Interviewer: The target is an archaeal molybdopterin synthase sulfur carrier subunit: MNIKIRAFGRYKDLMGKSEIKIKLKKGKTIWDVIDLLTEKYPILEKEKRFIIVSRNHTYASLETKLQDGDVITIFPPIVSGG

The starting binder is an antibody Fv: VH: EVQLVESGGGLVQPGGSLRLSCAASEFISSIPNMSWVRQAPGKGLEWVSVIYDDGDTDYADSVKGRFTISRDSSKNTLYLQMNSLRAEDTAVYYCARITSSGYFDYWGQGTLVTVSS VL: DIQMTQPPSPLFASVGDRVTITCRASQSIYPFLAWYQQKPGKAPKLLIYKASTLQSGVPSRFSGSGSETEFTLTISSLQPDDFATYYCQQDAEDPDTFGQGTKVEIK

Folding the sequences together gives this model.
């Protein structure tokens, strides 16, 4: 299963790239993608609980199962009232 | 606690068939992903087949076209139909539950299949 | 397929030793690695998943670590119950593949 991960905002800067491609077996979820990212880019570990995720242009729960060709986009949260 | 018990192993000639069963003591609120994993005598572990909660299946190349995994969810029972058996299929066959994280957390005690003339 | 390589067996050790078992993947799989313990005539038992997470009920003397392609299972003080064969398994890509196993034997 081929998955594309896109990073927006400060996550792009923290990862040093805007996009990576990964292969994952069937049954993996968005949680598994977040685990992979925070292990590969340890600086993201402090962001882990705050990361906003979309799957193919739709906000998605972390338990959502991935499908071949999915584009997973990670966003920093927007802080209002600040 | 989940308990898995395999049955249906035995001695069979090359080209023969066997059907393995794996009875589960309970499956609580959801249908789990399940696999067959085998171990030839004195050798390591080899993944054989998986059936997912949505009914999709997959097989190792060495058994594709000869083995069929299936499940009867009403009986909490997993099956492996093995056709066109070969000497290299001789192994202890384990059924195993796959966690939500993708790892094998419960294993049965195994059933021995011997393919010999 | 992703090949998983463990050093040839056996590994000889004494009760009380710190034992380190290594596993190498043919490509980056981190963190999708598990460790299993198997005793003769018994089914494998899950010890560690996601490279470093201890399965419930597994003694704390077991720990896992690793990066990208190289992984270790450590037993901090070997106990008599720990003489067994240990397998690594990658869960990053189909098909699931196992290392050949590392048998820990009494010295």
């Amino acid at each position: 299963m081929n998955i594309k991960i896109r990073a927006f905002g400060r996550y792009k800067d923290l990862m040093g790239k805007s996009e990576i491609k990964i292969k994952l077996k069937k049954g993996k979820t968005i949680w598994d993608v977040i685990d992979l990212l925070t292990e590969k880019y340890p600086i993201l570990e402090k962001e882990k609980r705050f990361i906003i995720v979309s799957r193919n242009h739709t906000y998605a729960s972390l338990e959502t199962k991935l499908q071949d060709g999915d584009v997973i986009t990670i966003f920093p949260p927007i802080v209002s009232g600040g | 606690e989940v308990q898995l018990v395999e049955s249906g192993g035995g001695l069979v000639q090359p080209g023969g068939s066997l059907r393995l069963s794996c009875a589960a003591s309970e499956f609580i609120s959801s249908i789990p992903n399940m696999s067959w994993v085998r171990q030839a005598p004195g050798k390591g572990l080899e993944w054989v087949s998986v059936i997912y909660d949505d009914g999709d299946t997959d097989y190792a190349d060495s058994v594709k076209g000869r083995f069929t995994i299936s499940r009867d969810s009403s009986k909490n029972t997993l099956y492996l139909q093995m056709n066109s058996l070969r000497a290299e299929d001789t192994a202890v066959y384990y059924c195993a539950r796959i966690t939500s994280s993708g790892y094998f957390d419960y294993w049965g005690q195994g059933t021995l299949v011997t393919v010999s003339s | 397929d992703i090949q998983m390589t463990q050093p040839p067996s056996p590994l000889f050790a004494s009760v009380g030793d710190r034992v380190t078992i290594t596993c190498r993947a043919s490509q980056s799989i981190y963190p999708f690695l598990a460790w299993y313990q198997q005793k003769p005539g018994k089914a494998p038992k899950l010890l560690i998943y996601k490279a470093s997470t201890l399965q419930s009920g597994v003694p704390s003397r077991f720990s896992g670590s690793g990066s990208e392609t190289e992984f270790t299972l450590t037993i901090s003080s070997l106990q008599p119950d720990d003489f067994a064969t240990y397998y690594c398994q990658q869960d990053a890509e189909d098909p699931d593949t196992f290392g050949q196993g590392t048998k820990v034997e009494i010295k």

What is the site like?

Designer: A strand, Ile22 to Leu24, leads into a loop bearing Lys25, Lys26 and Lys28, with Lys65 nearby. Alongside, a helix presents Asp32, Asp35, Leu36 and Glu39. Target residues have no prefix, while H: and L: mark the binder's heavy and light chains, each numbered sequentially. The structures, and the binding outcomes drawn from them, are computed rather than measured.

Interviewer: The first trial is H:Y52L + L:D96Q, in CDR-H2 and CDR-L3. What happens?

Designer: The start has no reliable pose, so its contacts are unknown. The pair ranks worse. It removes an aromatic ring and a negative charge, but the variant's pose is also uncertain and offers no explanation.

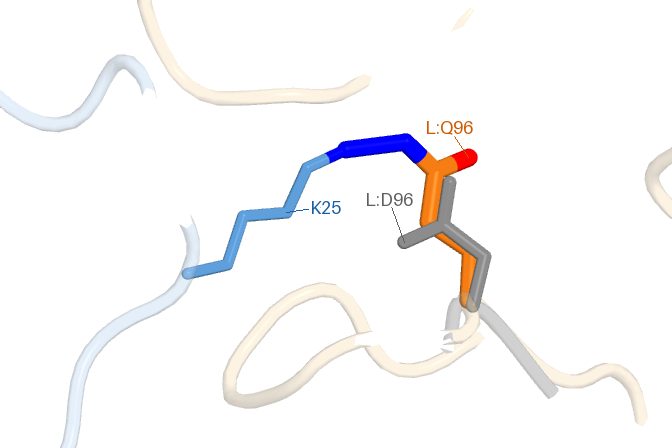
L:D96Q beside target Lys25, with the old side chain gray, the new one orange and the target blue. Here and below, any dashes link polar atoms that lie close in one sampled model; only those that persist from model to model count as bonds in the text.

Interviewer: What about H:Y52R with L:Y30F, in CDR-L1?

Designer: Neither tyrosine has known contacts, and the pair is predicted to be neutral. L:Phe30 lies against Glu39, and H:Arg52 against Lys26, where repulsion between like charges may offset any gain from packing.

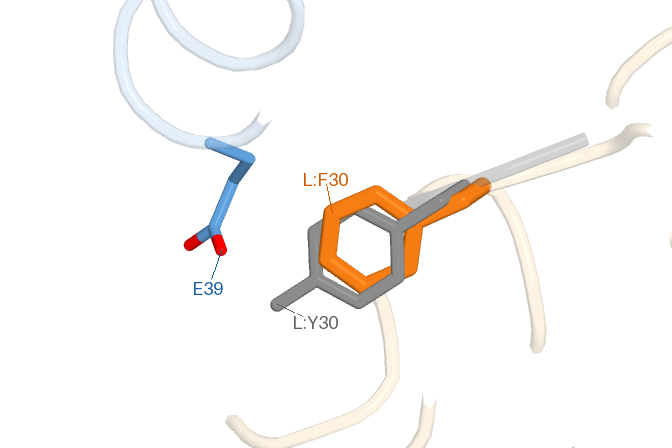
L:Y30F with target Glu39.

Interviewer: And H:D53G, in CDR-H2?

Designer: The aspartate's partners are unknown too. With glycine the design is less likely to bind, by the model. Losing an acid could matter against so many lysines, but there is no dependable pose to confirm that.

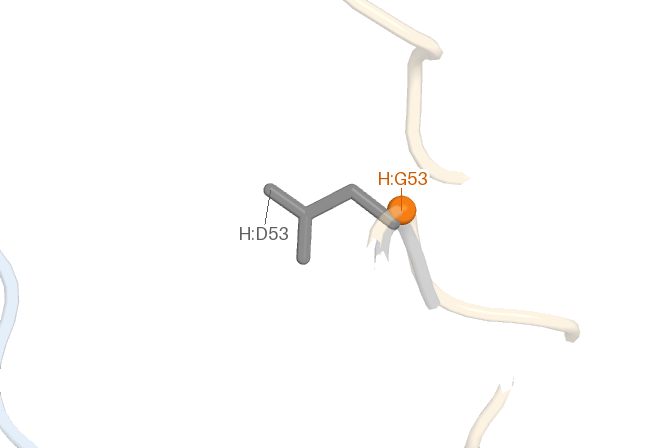
H:D53G, with the old binder laid onto the new pose and no target residue near enough to draw.

Interviewer: Suppose L:Tyr30, its contacts still unknown, takes the substitution L:Y30H?

Designer: That ranks about the same, so the start remains the incumbent. Histidine meets Glu39 as phenylalanine does, which suggests that the kind of ring matters little in this setting.

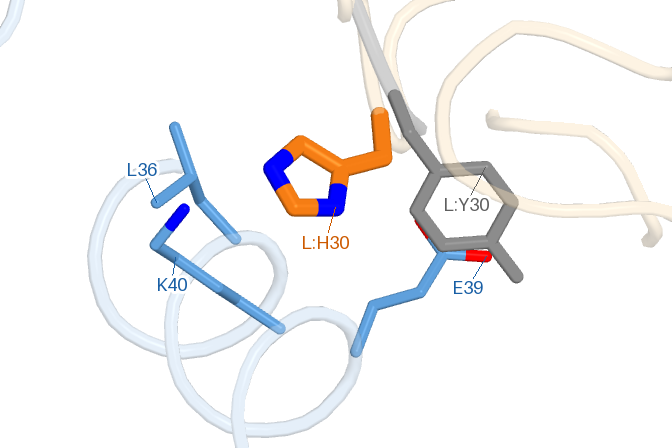
L:Y30H with target Leu36, Glu39 and Lys40.

Interviewer: How does L:P31F + L:D94E fare?

Designer: These sit in CDR-L1 and CDR-L3, neither with established contacts. The pair ranks better and becomes the incumbent. L:Phe31 rests on the helix at Asp35, Leu36 and Glu39, while L:Glu94 touches Lys25. The ring plausibly supplies a broader packing surface than proline, but this trial cannot separate the two substitutions.

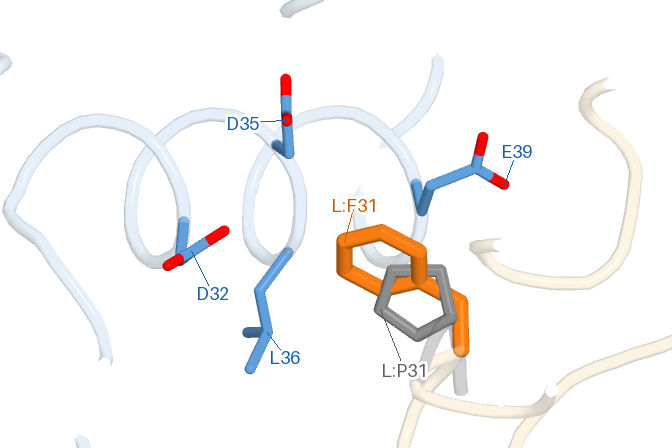
L:P31F with target Asp32, Asp35, Leu36 and Glu39.

Interviewer: In CDR-L3, L:Glu93 lies against Lys23. What does L:E93V do?

Designer: It is predicted to be neutral and is not kept. Valine touches Lys23 as well, so that contact seems to need no negative charge.

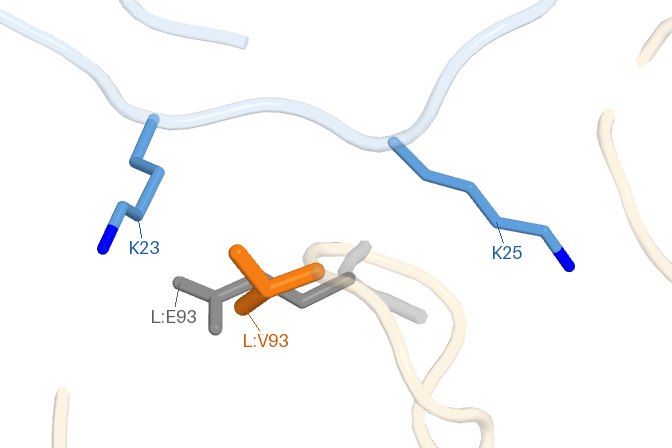
L:E93V with target Lys23 and Lys25.

Interviewer: And L:F32E, in CDR-L1?

Designer: L:Phe32 contacts Leu24, Lys28, Asp32 and Leu36, spanning strand, loop and helix. The substitution ranks far worse, and the binder can no longer be placed with confidence. The ring probably covers the two leucines, whereas glutamate would bring a charge against nonpolar side chains and close to Asp32.

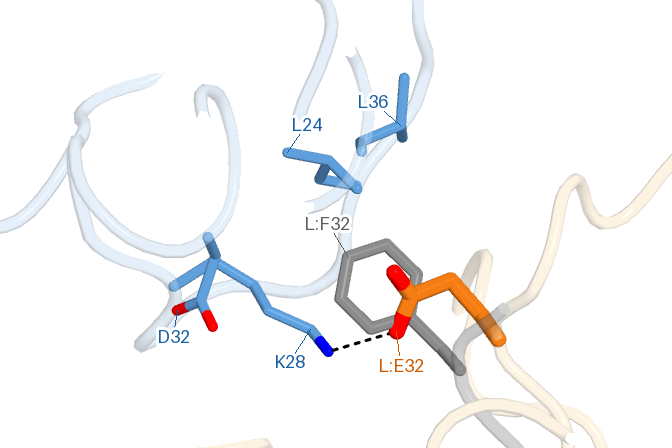
L:F32E with target Leu24, Lys28, Asp32 and Leu36.

Interviewer: What comes of H:D54N + L:E94S?

Designer: H:Asp54, in CDR-H2, forms a salt bridge with Lys26, and L:Glu94 leans on Lys25. The pair is predicted to be deleterious, so the incumbent stays. No trustworthy pose remains. Removing two acids likely reduces attraction to the lysine loop, though either change could be responsible.

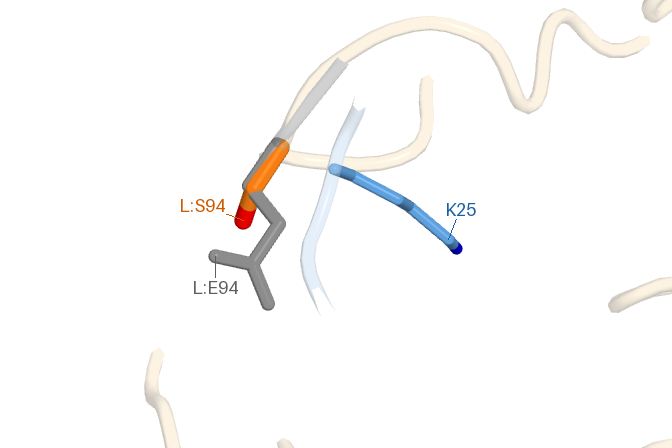
L:E94S with target Lys25.

Interviewer: What about L:D91Y, in CDR-L3?

Designer: L:Asp91 sits against Lys25, makes salt bridges with Lys25 and Lys28, and hydrogen-bonds to Lys28 through its backbone. Tyrosine ranks far better and joins the incumbent. Of those contacts, only the backbone bond survives, and L:Lys50 also loses its salt bridge with Asp32. However, CDR-H3 gains hydrogen bonds: H:Ser100 to the backbones of Gly27 and Lys28, and H:Ser101 to Asp32. The benefit may therefore be indirect, with the larger residue helping to seat that loop.

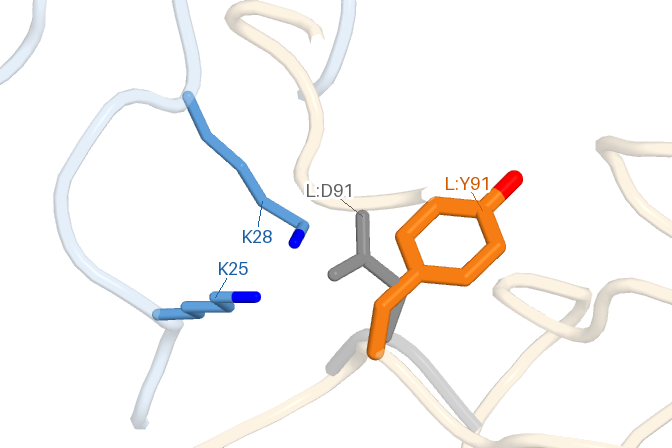
L:D91Y with target Lys25 and Lys28.

Interviewer: L:Glu93 still touches Lys23. How does L:E93V do on this incumbent?

Designer: The ranking hardly moves, and glutamate stays. Valine again preserves the Lys23 contact, consistent with packing that either side chain can provide.

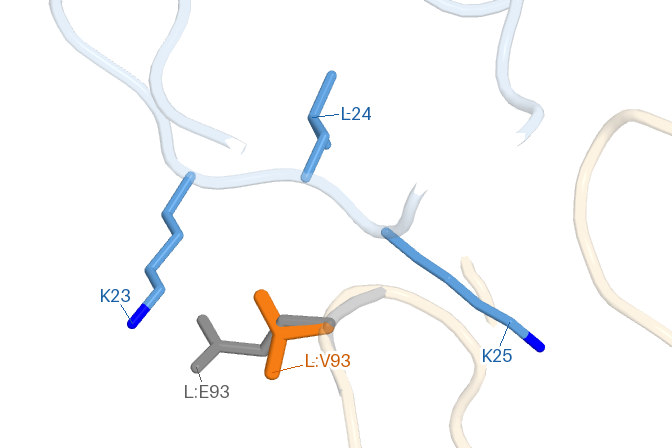
L:E93V with target Lys23, Leu24 and Lys25.

Interviewer: And the combination L:E93V + L:E94D?

Designer: The two glutamates contact Lys23 and Lys25, respectively. This design is more likely to bind, by the model, and both substitutions carry forward. L:Val93 stays on Lys23. L:Asp94, the starting residue restored, keeps the Lys25 packing and adds a salt bridge to it, plus a hydrogen bond to the Lys26 backbone. Elsewhere H:Ser101 gains a hydrogen bond to Lys28, while the links from H:Asp54 to Lys26, H:Ser100 to Gly27 and H:Gly102 to Lys25 disappear. Since valine alone is neutral, the shorter acid probably drives the gain by positioning its carboxylate better.

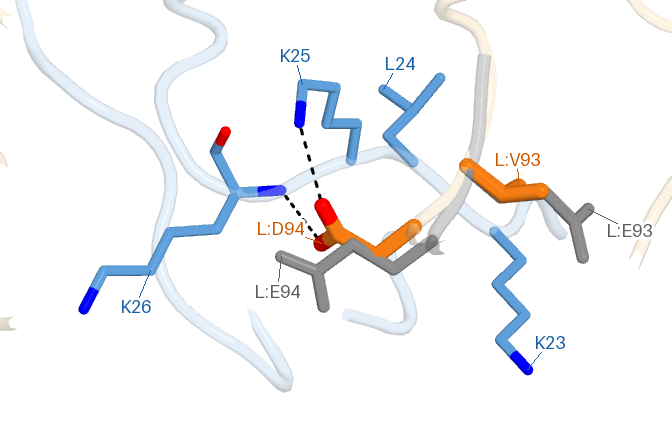
L:E93V + L:E94D with target Lys23, Leu24, Lys25 and Lys26.

Interviewer: Next door, L:Ala92 shares a backbone-to-backbone hydrogen bond with Lys25. What does L:A92N change?

Designer: It ranks level with the incumbent, which keeps alanine. Asparagine holds the same bond, while H:Asp56 gains packing against Lys26 and L:Tyr30 loses Ile22. A main-chain contact presumably tolerates either side chain.

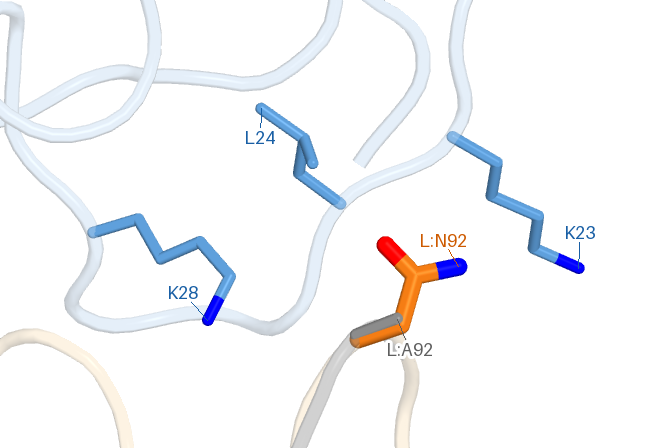
L:A92N with target Lys23, Leu24 and Lys28.

Interviewer: How about H:S100T + L:D94Q?

Designer: H:Ser100 pairs its backbone with that of Lys28, and L:Asp94 engages Lys25 and the Lys26 backbone. The variant ranks worse and is dropped. Threonine retains the backbone bond, but glutamine only grazes Lys25. H:Ser101 loses a hydrogen bond to Lys28, although H:Asp54 and H:Gly102 recover their earlier links. Losing the aspartate's interactions is the likelier cause, but threonine may contribute.

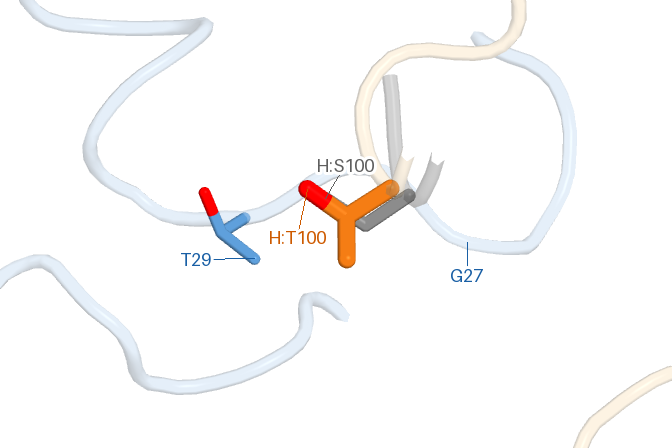
H:S100T with target Gly27 and Thr29.

Interviewer: H:Asn33, in CDR-H1, has no consistent contact with the target. What happens with H:N33H?

Designer: It is predicted to be deleterious, so asparagine stays. Histidine merely brushes Lys65, and the contacts do not explain the loss.

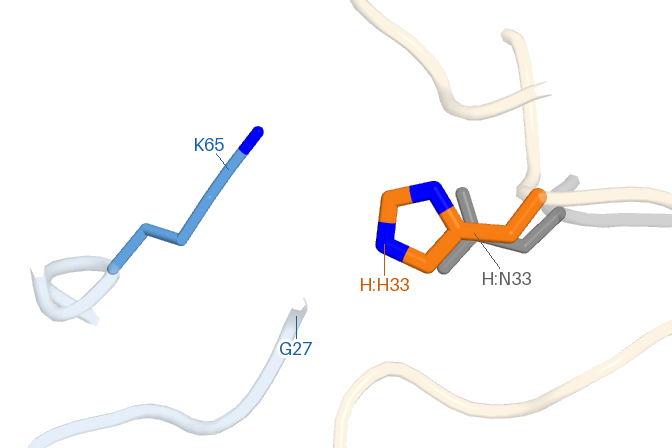
H:N33H with target Gly27 and Lys65.

Interviewer: And H:Y52L + L:F31I?

Designer: H:Tyr52 lies against Lys26, and L:Phe31 covers Asp35, Leu36 and Glu39. The variant is about as likely to bind, by the model, and the incumbent stands. Leucine still reaches Lys26, and isoleucine keeps Asp35 and Glu39 but not Leu36. L:Lys50 gains packing with Asp35 while nearing the like charge of target Lys48. Nonpolar bulk may suffice at both substituted positions. That hints at L:D96Q as the liability in the first trial, though the backgrounds differ.

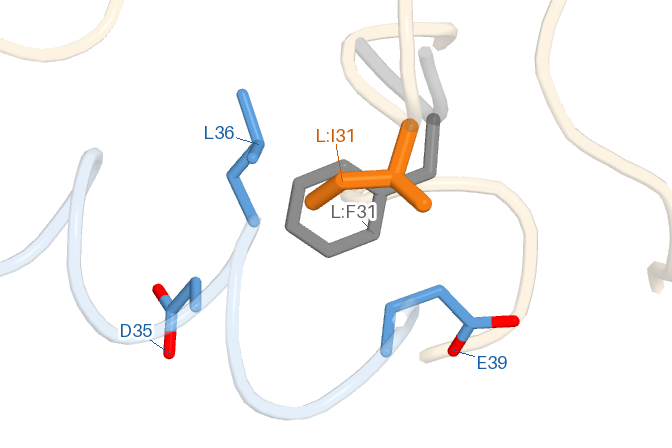
L:F31I with target Asp35, Leu36 and Glu39.

Interviewer: Which design is best overall?

Designer: The one carrying L:P31F + L:D91Y + L:E93V, with L:Asp94 as at the start. It ranks far better than the starting design, and its interface is confidently predicted. Its sequence is: VH: EVQLVESGGGLVQPGGSLRLSCAASEFISSIPNMSWVRQAPGKGLEWVSVIYDDGDTDYADSVKGRFTISRDSSKNTLYLQMNSLRAEDTAVYYCARITSSGYFDYWGQGTLVTVSS VL: DIQMTQPPSPLFASVGDRVTITCRASQSIYFFLAWYQQKPGKAPKLLIYKASTLQSGVPSRFSGSGSETEFTLTISSLQPDDFATYYCQQYAVDPDTFGQGTKVEIK

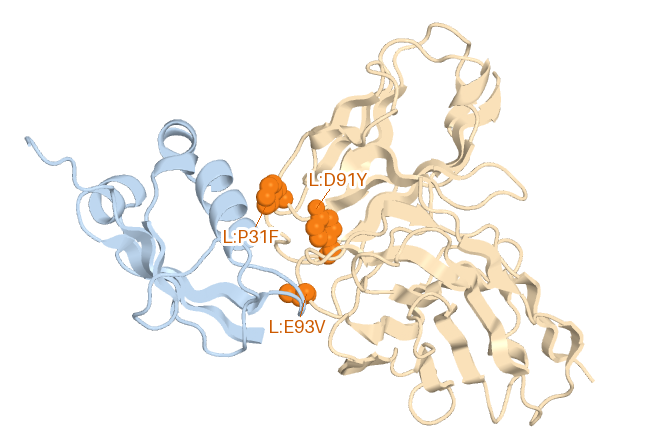
The whole final complex, with the target pale blue, the binder pale orange and side chains that differ from the start as orange spheres.

Interviewer: So what does this target want from a binder?

Designer: The predictions favor a nonpolar CDR-L1 surface over the strand and helix. That means L:Phe32 across Leu24 and Leu36, a bulky hydrophobic residue at L:31, and a ring at L:30, where tyrosine contacts Ile22 and Leu36.

At the lysine loop, they favor well-placed acids, with aspartate apparently preferred at L:94. In the final model, L:Asp94 and L:Asp96 pair with Lys25, H:Asp56 with Lys26, and H:Asp53 with Lys65, while H:Tyr52 rests on Lys26 and L:Lys50 pairs with Asp35. Charge matching has limits, though: tyrosine is strongly preferred to a salt-bridging aspartate at L:91, and L:93 accepts valine or glutamate. Backbone hydrogen bonds from L:Ala92, H:Ser100 and H:Ser101 complete the modelled hold on the loop.

The predictions argue against an acid at L:32, glycine at H:53 and histidine at H:33. Less firmly, because those substitutions come in pairs, they also discourage removing the acids at H:54, L:94 and L:96.